Student: The target is a hemerythrin-like domain-containing protein from Burkholderiales.

Target sequence: MDISRFMDHHVDILHSIREMRDHSKAGVAEHAGEISRAIMKLRSKVSLHLATENKVMYPAIYALQDPEITKLAHGFQDEMDGLARAFDGFCRRWRQARAVAEDPEGFRNDANTVIKALHQRIQRENMHFYPRLIQAA

Starting nanobody, numbered sequentially along the chain: EVQLVESGGGLVQAGGSLRLSCAASGSISSALLVGWYRQAPGKQRVVVASILGEDDPAYSNSVKGRFTISRDNAKNTVYLQMNSLKPEDTAVYYCWLIFRSSTFYWGQGTQVTVSS

This is the structural model for those sequences.
């Protein structure tokens, strides 16, 4: 199984997070159109990444029948449900430029919670999950 | 095949600083993930810090705010700046790289000893 593919997805996701953050720094209301478009790009990348993890990565891990790797994978997989729901809610709230432009501070506060959690999850996978999977192969 | 050689370890007083270097025998520009882990005597190794891609560093909670990881692709070197060292930081420190081929490399380690 090629774990570097999933790390490449992370690089793409991080680029989209940076794009959204750069527009926010330049002025949320002034760049509401760019922000809503960046959110939809991010949603597409995250959705593809999660689908690929669920259909390819996790089944391959469980097929190894390794108790320690399986326990680690269950922990990461279980935690993801809450994050995925929070991220979907974020995307629904802010997908329209009008919504972003009308409540710039609400957007900033929500992004500082939800997008930060997504970024931290990606970092935990890179530090603590994917290296263990590569070493077990 | 890439060989990694860590250096910069040694004995230091608590509160002091050290800078670790990890020299690679080949190019690291295509490395997706670079990092440091440490292993204290009788304990399991733990990840200390990593960089995904060029500039997304992450740190364990025990070192956040005190340690800084960096990479210099021109010199094929990864660094770990360690400030405000504590006795619990005493360990052998290993650098590691993961390339796009999913190939994992690590070095032989460098000893860091922090005295009270």
């Amino acid at each position: 199984m090629d774990i570097s593919r999933f790390m490449d997805h992370h690089v793409d996701i991080l680029h989209s997070i940076r794009e959204m953050r750069d527009h926010s720094k330049a002025g949320v209301a002034e760049h509401a159109g760019e922000i809503s478009r960046a959110i939809m790009k991010l949603r597409s990348k995250v959705s593809l990444h999660l689908a690929t993890e669920n259909k390819v990565m996790y089944p391959a891990i469980y097929a190894l029948q390794d108790p320690e790797i399986t326990k680690l994978a269950h922990g990461f997989q279980d935690e993801m449900d809450g994050l995925a729901r929070a991220f979907d809610g974020f995307c629904r709230r802010w997908r329209q430029a009008r919504a972003v432009a009308e409540d710039p501070e609400g957007f900033r506060n929500d992004a500082n919670t939800v997008i930060k959690a997504l970024h931290q999850r990606i970092q935990r996978e890179n530090m603590h999950f994917y290296p263990r999977l590569i070493q077990a192969a | 095949e890439v060989q990694l050689v860590e250096s910069g370890g040694g004995l230091v007083q608590a509160g002091g600083s050290l800078r670790l270097s990890c020299a690679a025998s080949g190019s690291i520009s295509s490395a997706l993930l670079v990092g440091w882990y440490r292993q204290a005597p009788g304990k399991q190794r733990v990840v200390v810090a990593s960089i995904l891609g060029e500039d997304d560093p992450a740190y364990s909670n025990s070192v956040k705010g005190r340690f800084t990881i960096s990479r210099d692709n021109a010199k094929n070197t990864v660094y770990l700046q360690m400030n405000s060292l504590k006795p619990e930081d005493t360990a052998v420190y290993y650098c590691w790289l993961i390339f796009r081929s999913s190939t994992f490399y690590w070095g032989q380690g460098t000893q860091v000893t922090v005295s009270s």

Tutor: All structures and binding outcomes here are computational estimates, and none has been measured.

Student: How does the binder fare with L33Q/D56Y/S102N?

Tutor: It ranks far higher than the start and becomes the incumbent. In CDR1, Q33 keeps leucine's contact with target M7 and adds a hydrogen bond to the backbone of target N126. In CDR2, D56 hydrogen-bonds to target H119 and Q123, whereas Y56 lies against L14, H15 and R18 and hydrogen-bonds to H15. In CDR3, N102 keeps serine's bonds to the target backbone at I3 and S4, adds one at M1 and touches I134. The mutations arrive together, so none can take the credit yet.

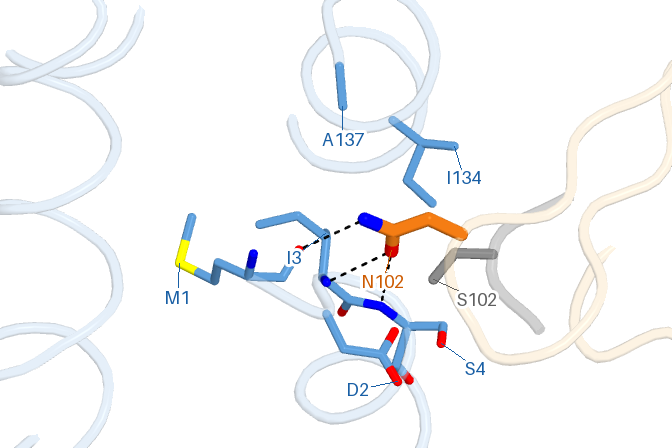
Binder mutation S102N near target M1, D2, I3, S4 and I134, with the old side chain gray, the new one orange and target residues blue. Here and below, any dashes link polar atoms that lie close in one sampled model; the discussion ignores those that don't recur across predictions.

Student: Building on that, what does S50W/A58Y/N102K do?

Tutor: Predicted affinity falls sharply. In the incumbent's CDR2, S50 grazes target M127 and A58 rests against target Q123 and M127. Large rings may crowd that surface, and lysine may not reproduce the backbone bonds of N102. The variant cannot be placed reliably on the target, so both explanations are conjecture.

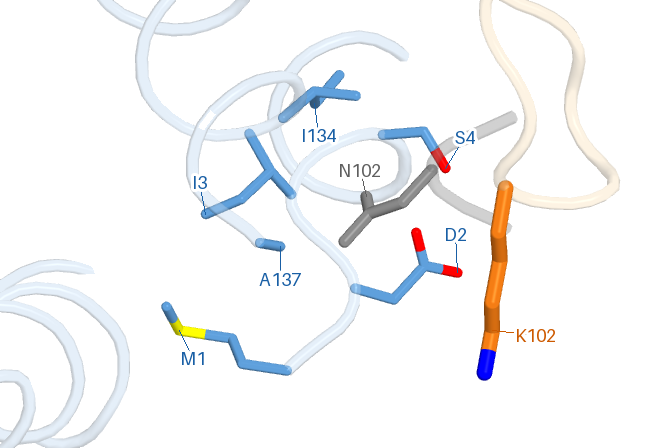
Binder mutation N102K, laid onto the incumbent's pose, near target M1, D2, I3 and S4.

Student: What about Y56S alone?

Tutor: The modelled interaction gets weaker. Serine only brushes target L14, giving up the tyrosine's packing along L14, H15 and R18 and its hydrogen bonding to H15. This CDR2 position seems to need a side chain long enough to lie across the target helix.

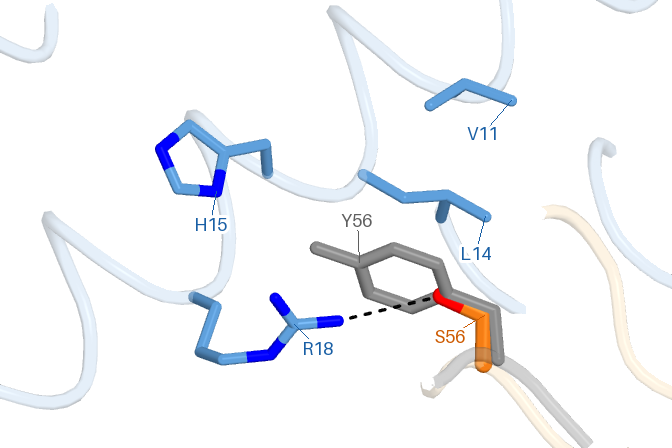
Binder mutation Y56S beside target V11, L14, H15 and R18.

Student: How does L32V/R100S/F104Y compare with the incumbent?

Tutor: It ranks far lower. In CDR1, the shorter V32 still meets target S4 and M7 but no longer reaches D8. In CDR3, S100 loses arginine's salt bridge to that same aspartate, and Y104 keeps target I134 while losing Q135. Leaving D8 without these partners is a plausible cause, though the mutations are not separated here.

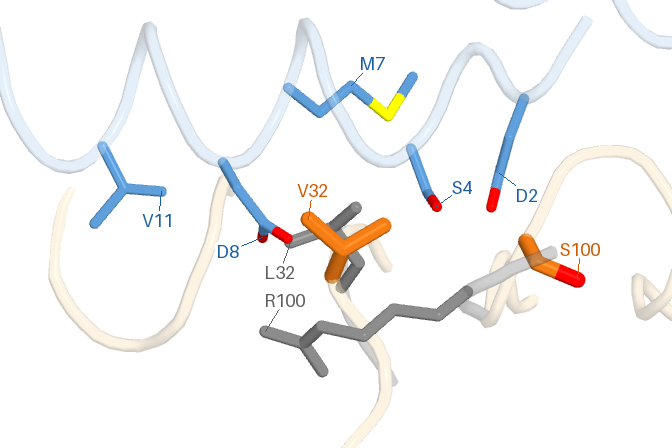
Binder mutations L32V/R100S with target D2, S4, M7 and D8.

Student: And A58V/R100Y/F104L?

Tutor: Predicted affinity decreases greatly. No dependable bound arrangement emerges, so only the old contacts can guide us. Tyrosine cannot supply the charge that R100 offers target D8, valine adds branching beside target Q123 and M127, and leucine presents less surface than F104 to target I134 and Q135. Any of these could contribute.

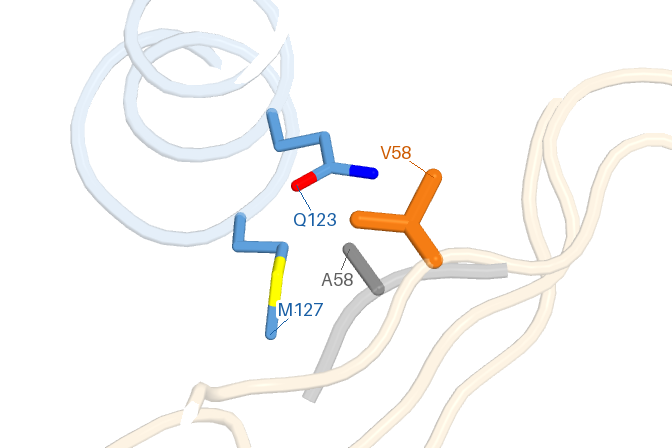
Binder mutation A58V next to target Q123 and M127.

Student: What happens with R100G by itself?

Tutor: This mutation is predicted to impair binding severely. The salt bridge to target D8 disappears, and glycine makes only a glancing contact with target S4. Other binder residues slip too: L32 leaves target M7, I98 leaves target P131, and S101 loses its backbone bond to S4. The charge pair probably anchors CDR3, although glycine's flexibility may add to the damage.

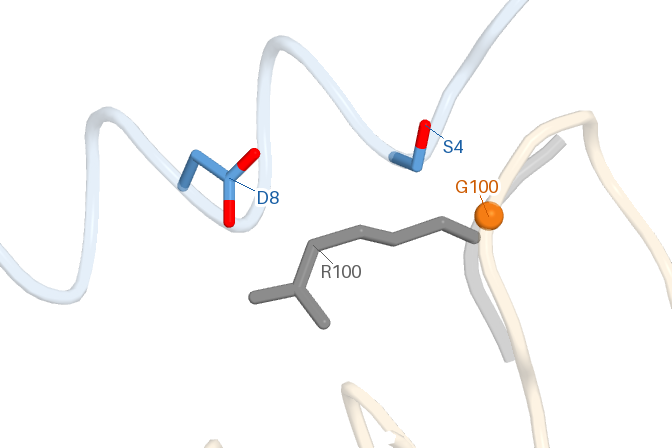
Binder mutation R100G opposite target S4 and D8.

Student: Where does L52G/F99M/S101N land?

Tutor: It ranks much lower, and its position on the target is uncertain. In the incumbent, L52 of CDR2 sits among target M7, H10, V11 and N126, packing that glycine cannot provide. In CDR3, F99 hardly meets target S4, and S101 bonds to it through its own backbone. Losing the leucine is a tempting explanation, but altered loop shape could matter as much.

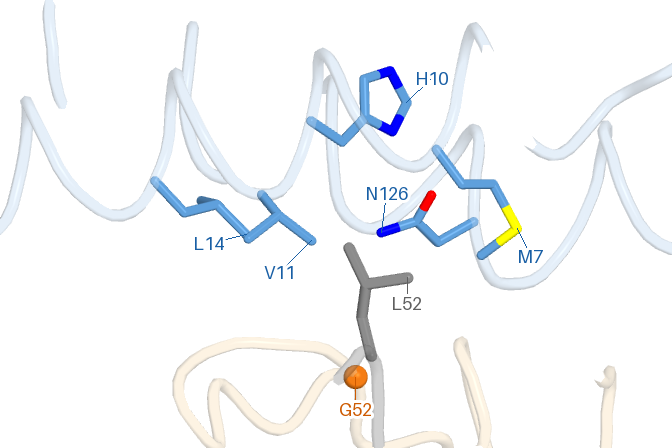
Binder mutation L52G among target M7, H10, V11, L14 and N126.

Student: What does Y56W do?

Tutor: Predicted affinity falls. Tryptophan still lies against target L14 and R18 and now reaches H119, but it loses both packing and hydrogen bonding with H15. Nearby, binder P57 gains a backbone bond to target Q123 while binder D55 loses one to target R18. Taken with Y56S, this suggests that tyrosine's pairing of a ring and a hydroxyl suits the site better than either feature alone.

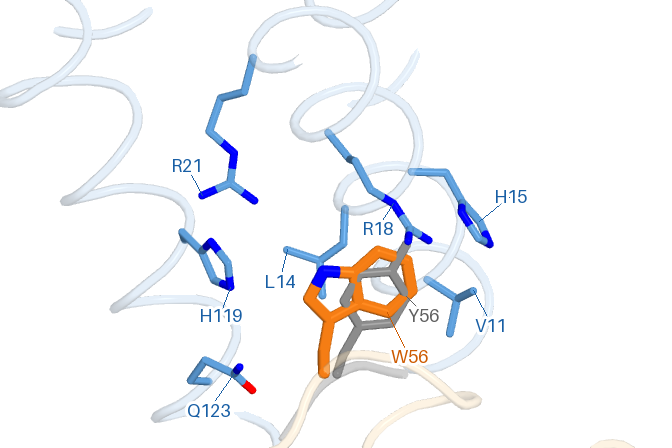
Binder mutation Y56W with target L14, H15, R18, H119 and Q123.

Student: And N102F?

Tutor: The modelled interaction gets far weaker, with no trustworthy placement of the binder. Asparagine's small amide can both donate and accept hydrogen bonds, which suits the target backbone at M1, I3 and S4. Phenylalanine's side chain offers no such bonds and is bulkier, so it probably fits poorly against the target's N-terminus.

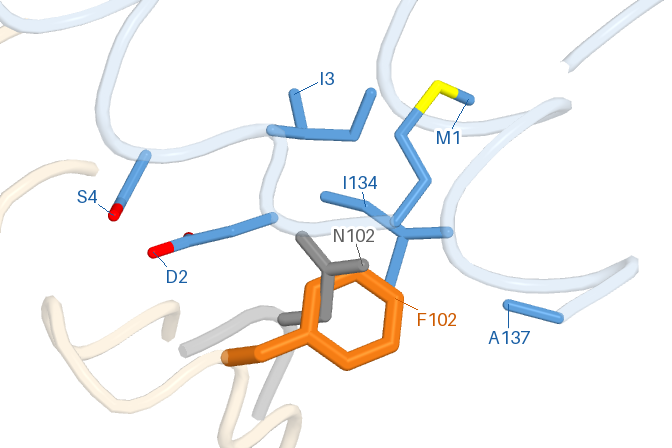
Binder mutation N102F near target M1, D2, I3, S4 and I134.

Student: How does A58N fare?

Tutor: It ranks lower. Asparagine touches target Q123 and M127 just as alanine does, while target R18 gains a hydrogen bond with binder Y56 and loses one with the backbone of binder D55. These contacts do not clearly explain the result. A small nonpolar side chain may simply sit better against the methionine.

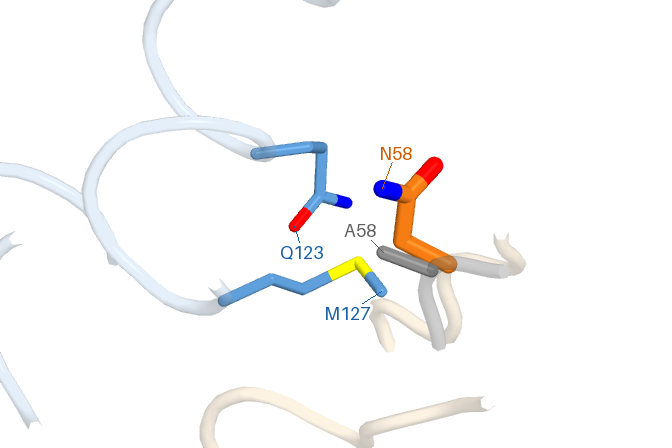
Binder mutation A58N beside target Q123 and M127.

Student: What about its neighbour, with P57S?

Tutor: Predicted affinity is essentially unchanged, and the incumbent stays. Proline and serine both merely skim target Q123. Binder D55 loses its backbone bond to target R18 at no evident cost. The side chain at 57 appears to contribute little directly.

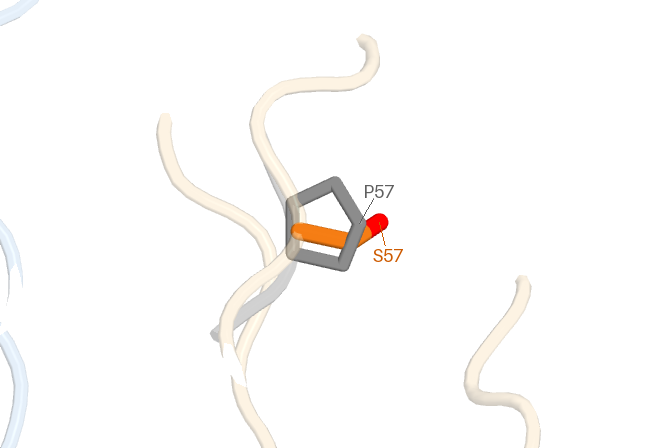
Binder mutation P57S, with no target residue close enough to be drawn.

Student: Q33L restores the starting residue. What follows?

Tutor: Predicted affinity decreases, so Q33 stays. Leucine touches target M7, N126 and P131, but its side chain cannot hydrogen-bond to the N126 backbone. Other contacts shift in both directions, including binder I98 leaving target M7. This reversal isolates one of the earlier mutations and shows that glutamine helps in the model, probably because its amide satisfies a backbone group while its stem still meets M7.

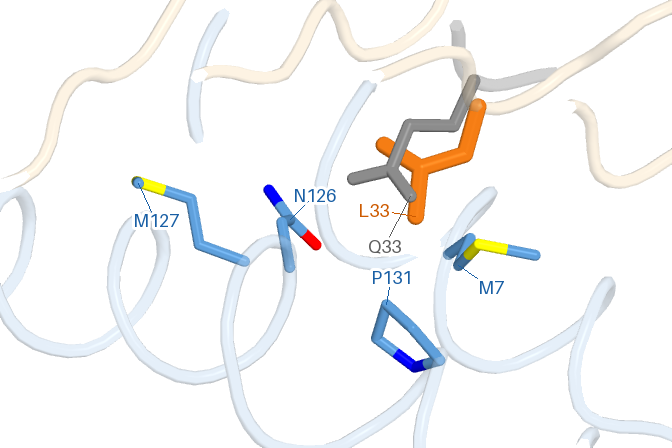
Binder mutation Q33L with target M7, N126, M127 and P131.

Student: What is the result of D55N/S101G/N102T?

Tutor: The combination is predicted to impair binding. In CDR2, neutral N55 loses aspartate's salt bridge and backbone bond to target R18 and keeps no lasting contact. G101 loses the backbone bond to target S4. T102 still nestles against target D2, I3 and I134, but without asparagine's bonds to the target backbone. Polar contacts vanish in both loops, so the blame cannot be assigned to one mutation.

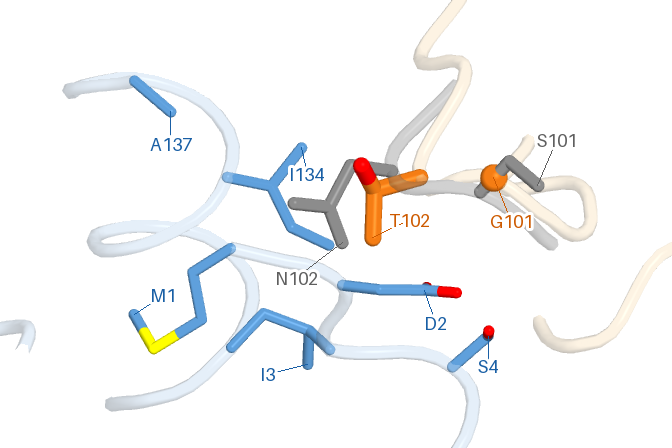
Binder mutations S101G/N102T near target M1, D2, I3, S4 and I134.

Student: And L32N/S50K/R100F?

Tutor: That variant ranks far lower, and the prediction settles on no clear complex. F100 removes the charge facing target D8, N32 puts a polar group where leucine meets target S4, M7 and D8, and K50 brings a charge near target M127. Given R100G, losing the arginine may be enough, but the others could contribute.

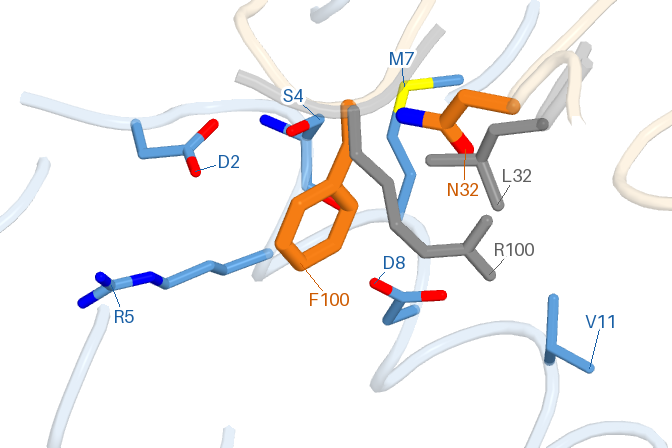
Binder mutations L32N/R100F, laid onto the incumbent's pose, near target S4, M7 and D8.

Student: What does S101R do?

Tutor: Predicted affinity rises, and this variant becomes the incumbent. Arginine keeps the same backbone hydrogen bond to target S4 that serine makes. Elsewhere, binder Y56 gains a bond to the backbone of target L14, and binder L32 loses target M7. The contacts offer no clear explanation. A positive charge near target D2 might be favorable, but no salt bridge appears.

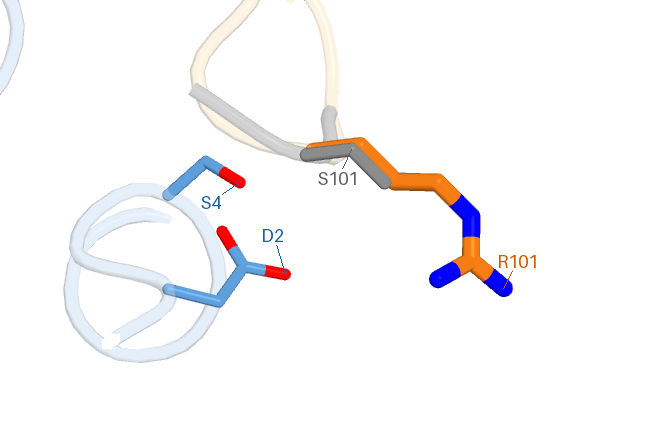
Binder mutation S101R beside target D2 and S4.

Student: With R101 in place, how does L52D fare?

Tutor: It ranks about the same, so L52 is kept. Aspartate gives up target H10, V11 and N126 and touches L14 instead. Binder E54 picks up target L14 and a hydrogen bond to H15, while binder D55 loses its salt bridge and Y56 its bonds to the target backbone. CDR2 seems to compensate by rearranging, which cautions against blaming the L52G/F99M/S101N result on lost leucine packing alone.

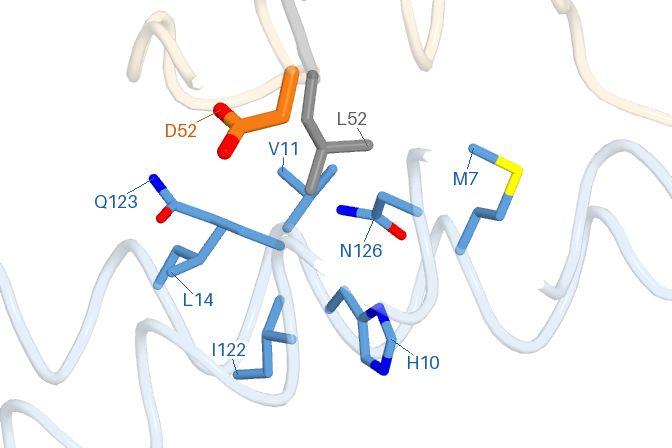
Binder mutation L52D among target H10, V11, L14 and N126.

Student: What about Y56P?

Tutor: The modelled interaction gets much weaker. Proline only grazes target Q123, losing all the tyrosine's contacts with L14, H15 and R18. Binder Q33 also loses its bond to target N126, and binder A58 leaves Q123. New contacts to L14 from binder L52 and D55 do not make up for this. Proline restricts the backbone and lacks an amide hydrogen, so loop distortion may explain why it costs more than serine.

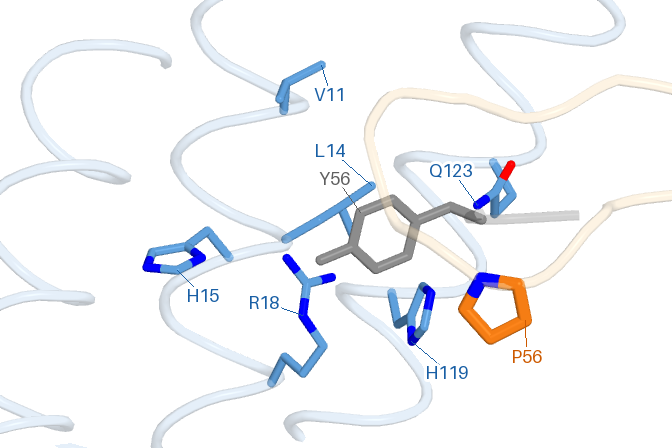
Binder mutation Y56P with target L14, H15, R18 and Q123.

Student: Which design comes out best overall?

Tutor: The one carrying L33Q/D56Y/S101R/S102N, which ranks far higher than the start and has a confidently predicted interface.

Final sequence: EVQLVESGGGLVQAGGSLRLSCAASGSISSALQVGWYRQAPGKQRVVVASILGEDYPAYSNSVKGRFTISRDNAKNTVYLQMNSLKPEDTAVYYCWLIFRRNTFYWGQGTQVTVSS

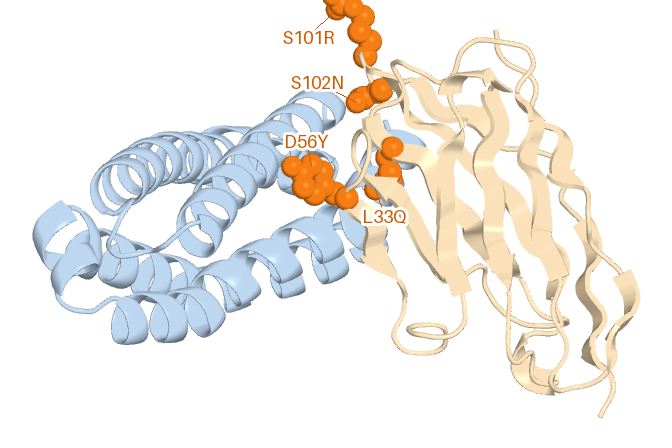
The whole final complex, with the target pale blue, the binder pale orange and side chains that differ from the start as orange spheres.

Student: So what does this target want from a binder?

Tutor: The predictions favor well-placed polar groups around a nonpolar patch. Single mutations give the clearest support to four binder residues: R100 for its charge opposite target D8, N102 for a small amide against the target's N-terminal backbone, Y56 for a hydrogen-bonding ring along target L14, H15 and R18, and Q33 for an amide reaching the backbone of target N126. Arginine is also preferred to serine at 101, for uncertain reasons, and alanine to asparagine at 58.

Nonpolar contact comes from binder I98 against target M7, P131 and I134, F104 against target I134 and Q135, and framework V47 against target M127, though none is varied alone. The binder tolerates serine at 57 and aspartate at 52 without predicted gain. The predictions argue against removing the arginine at 100, putting a bulky ring at 102, returning to leucine at 33, or replacing Y56 with serine, tryptophan or especially proline.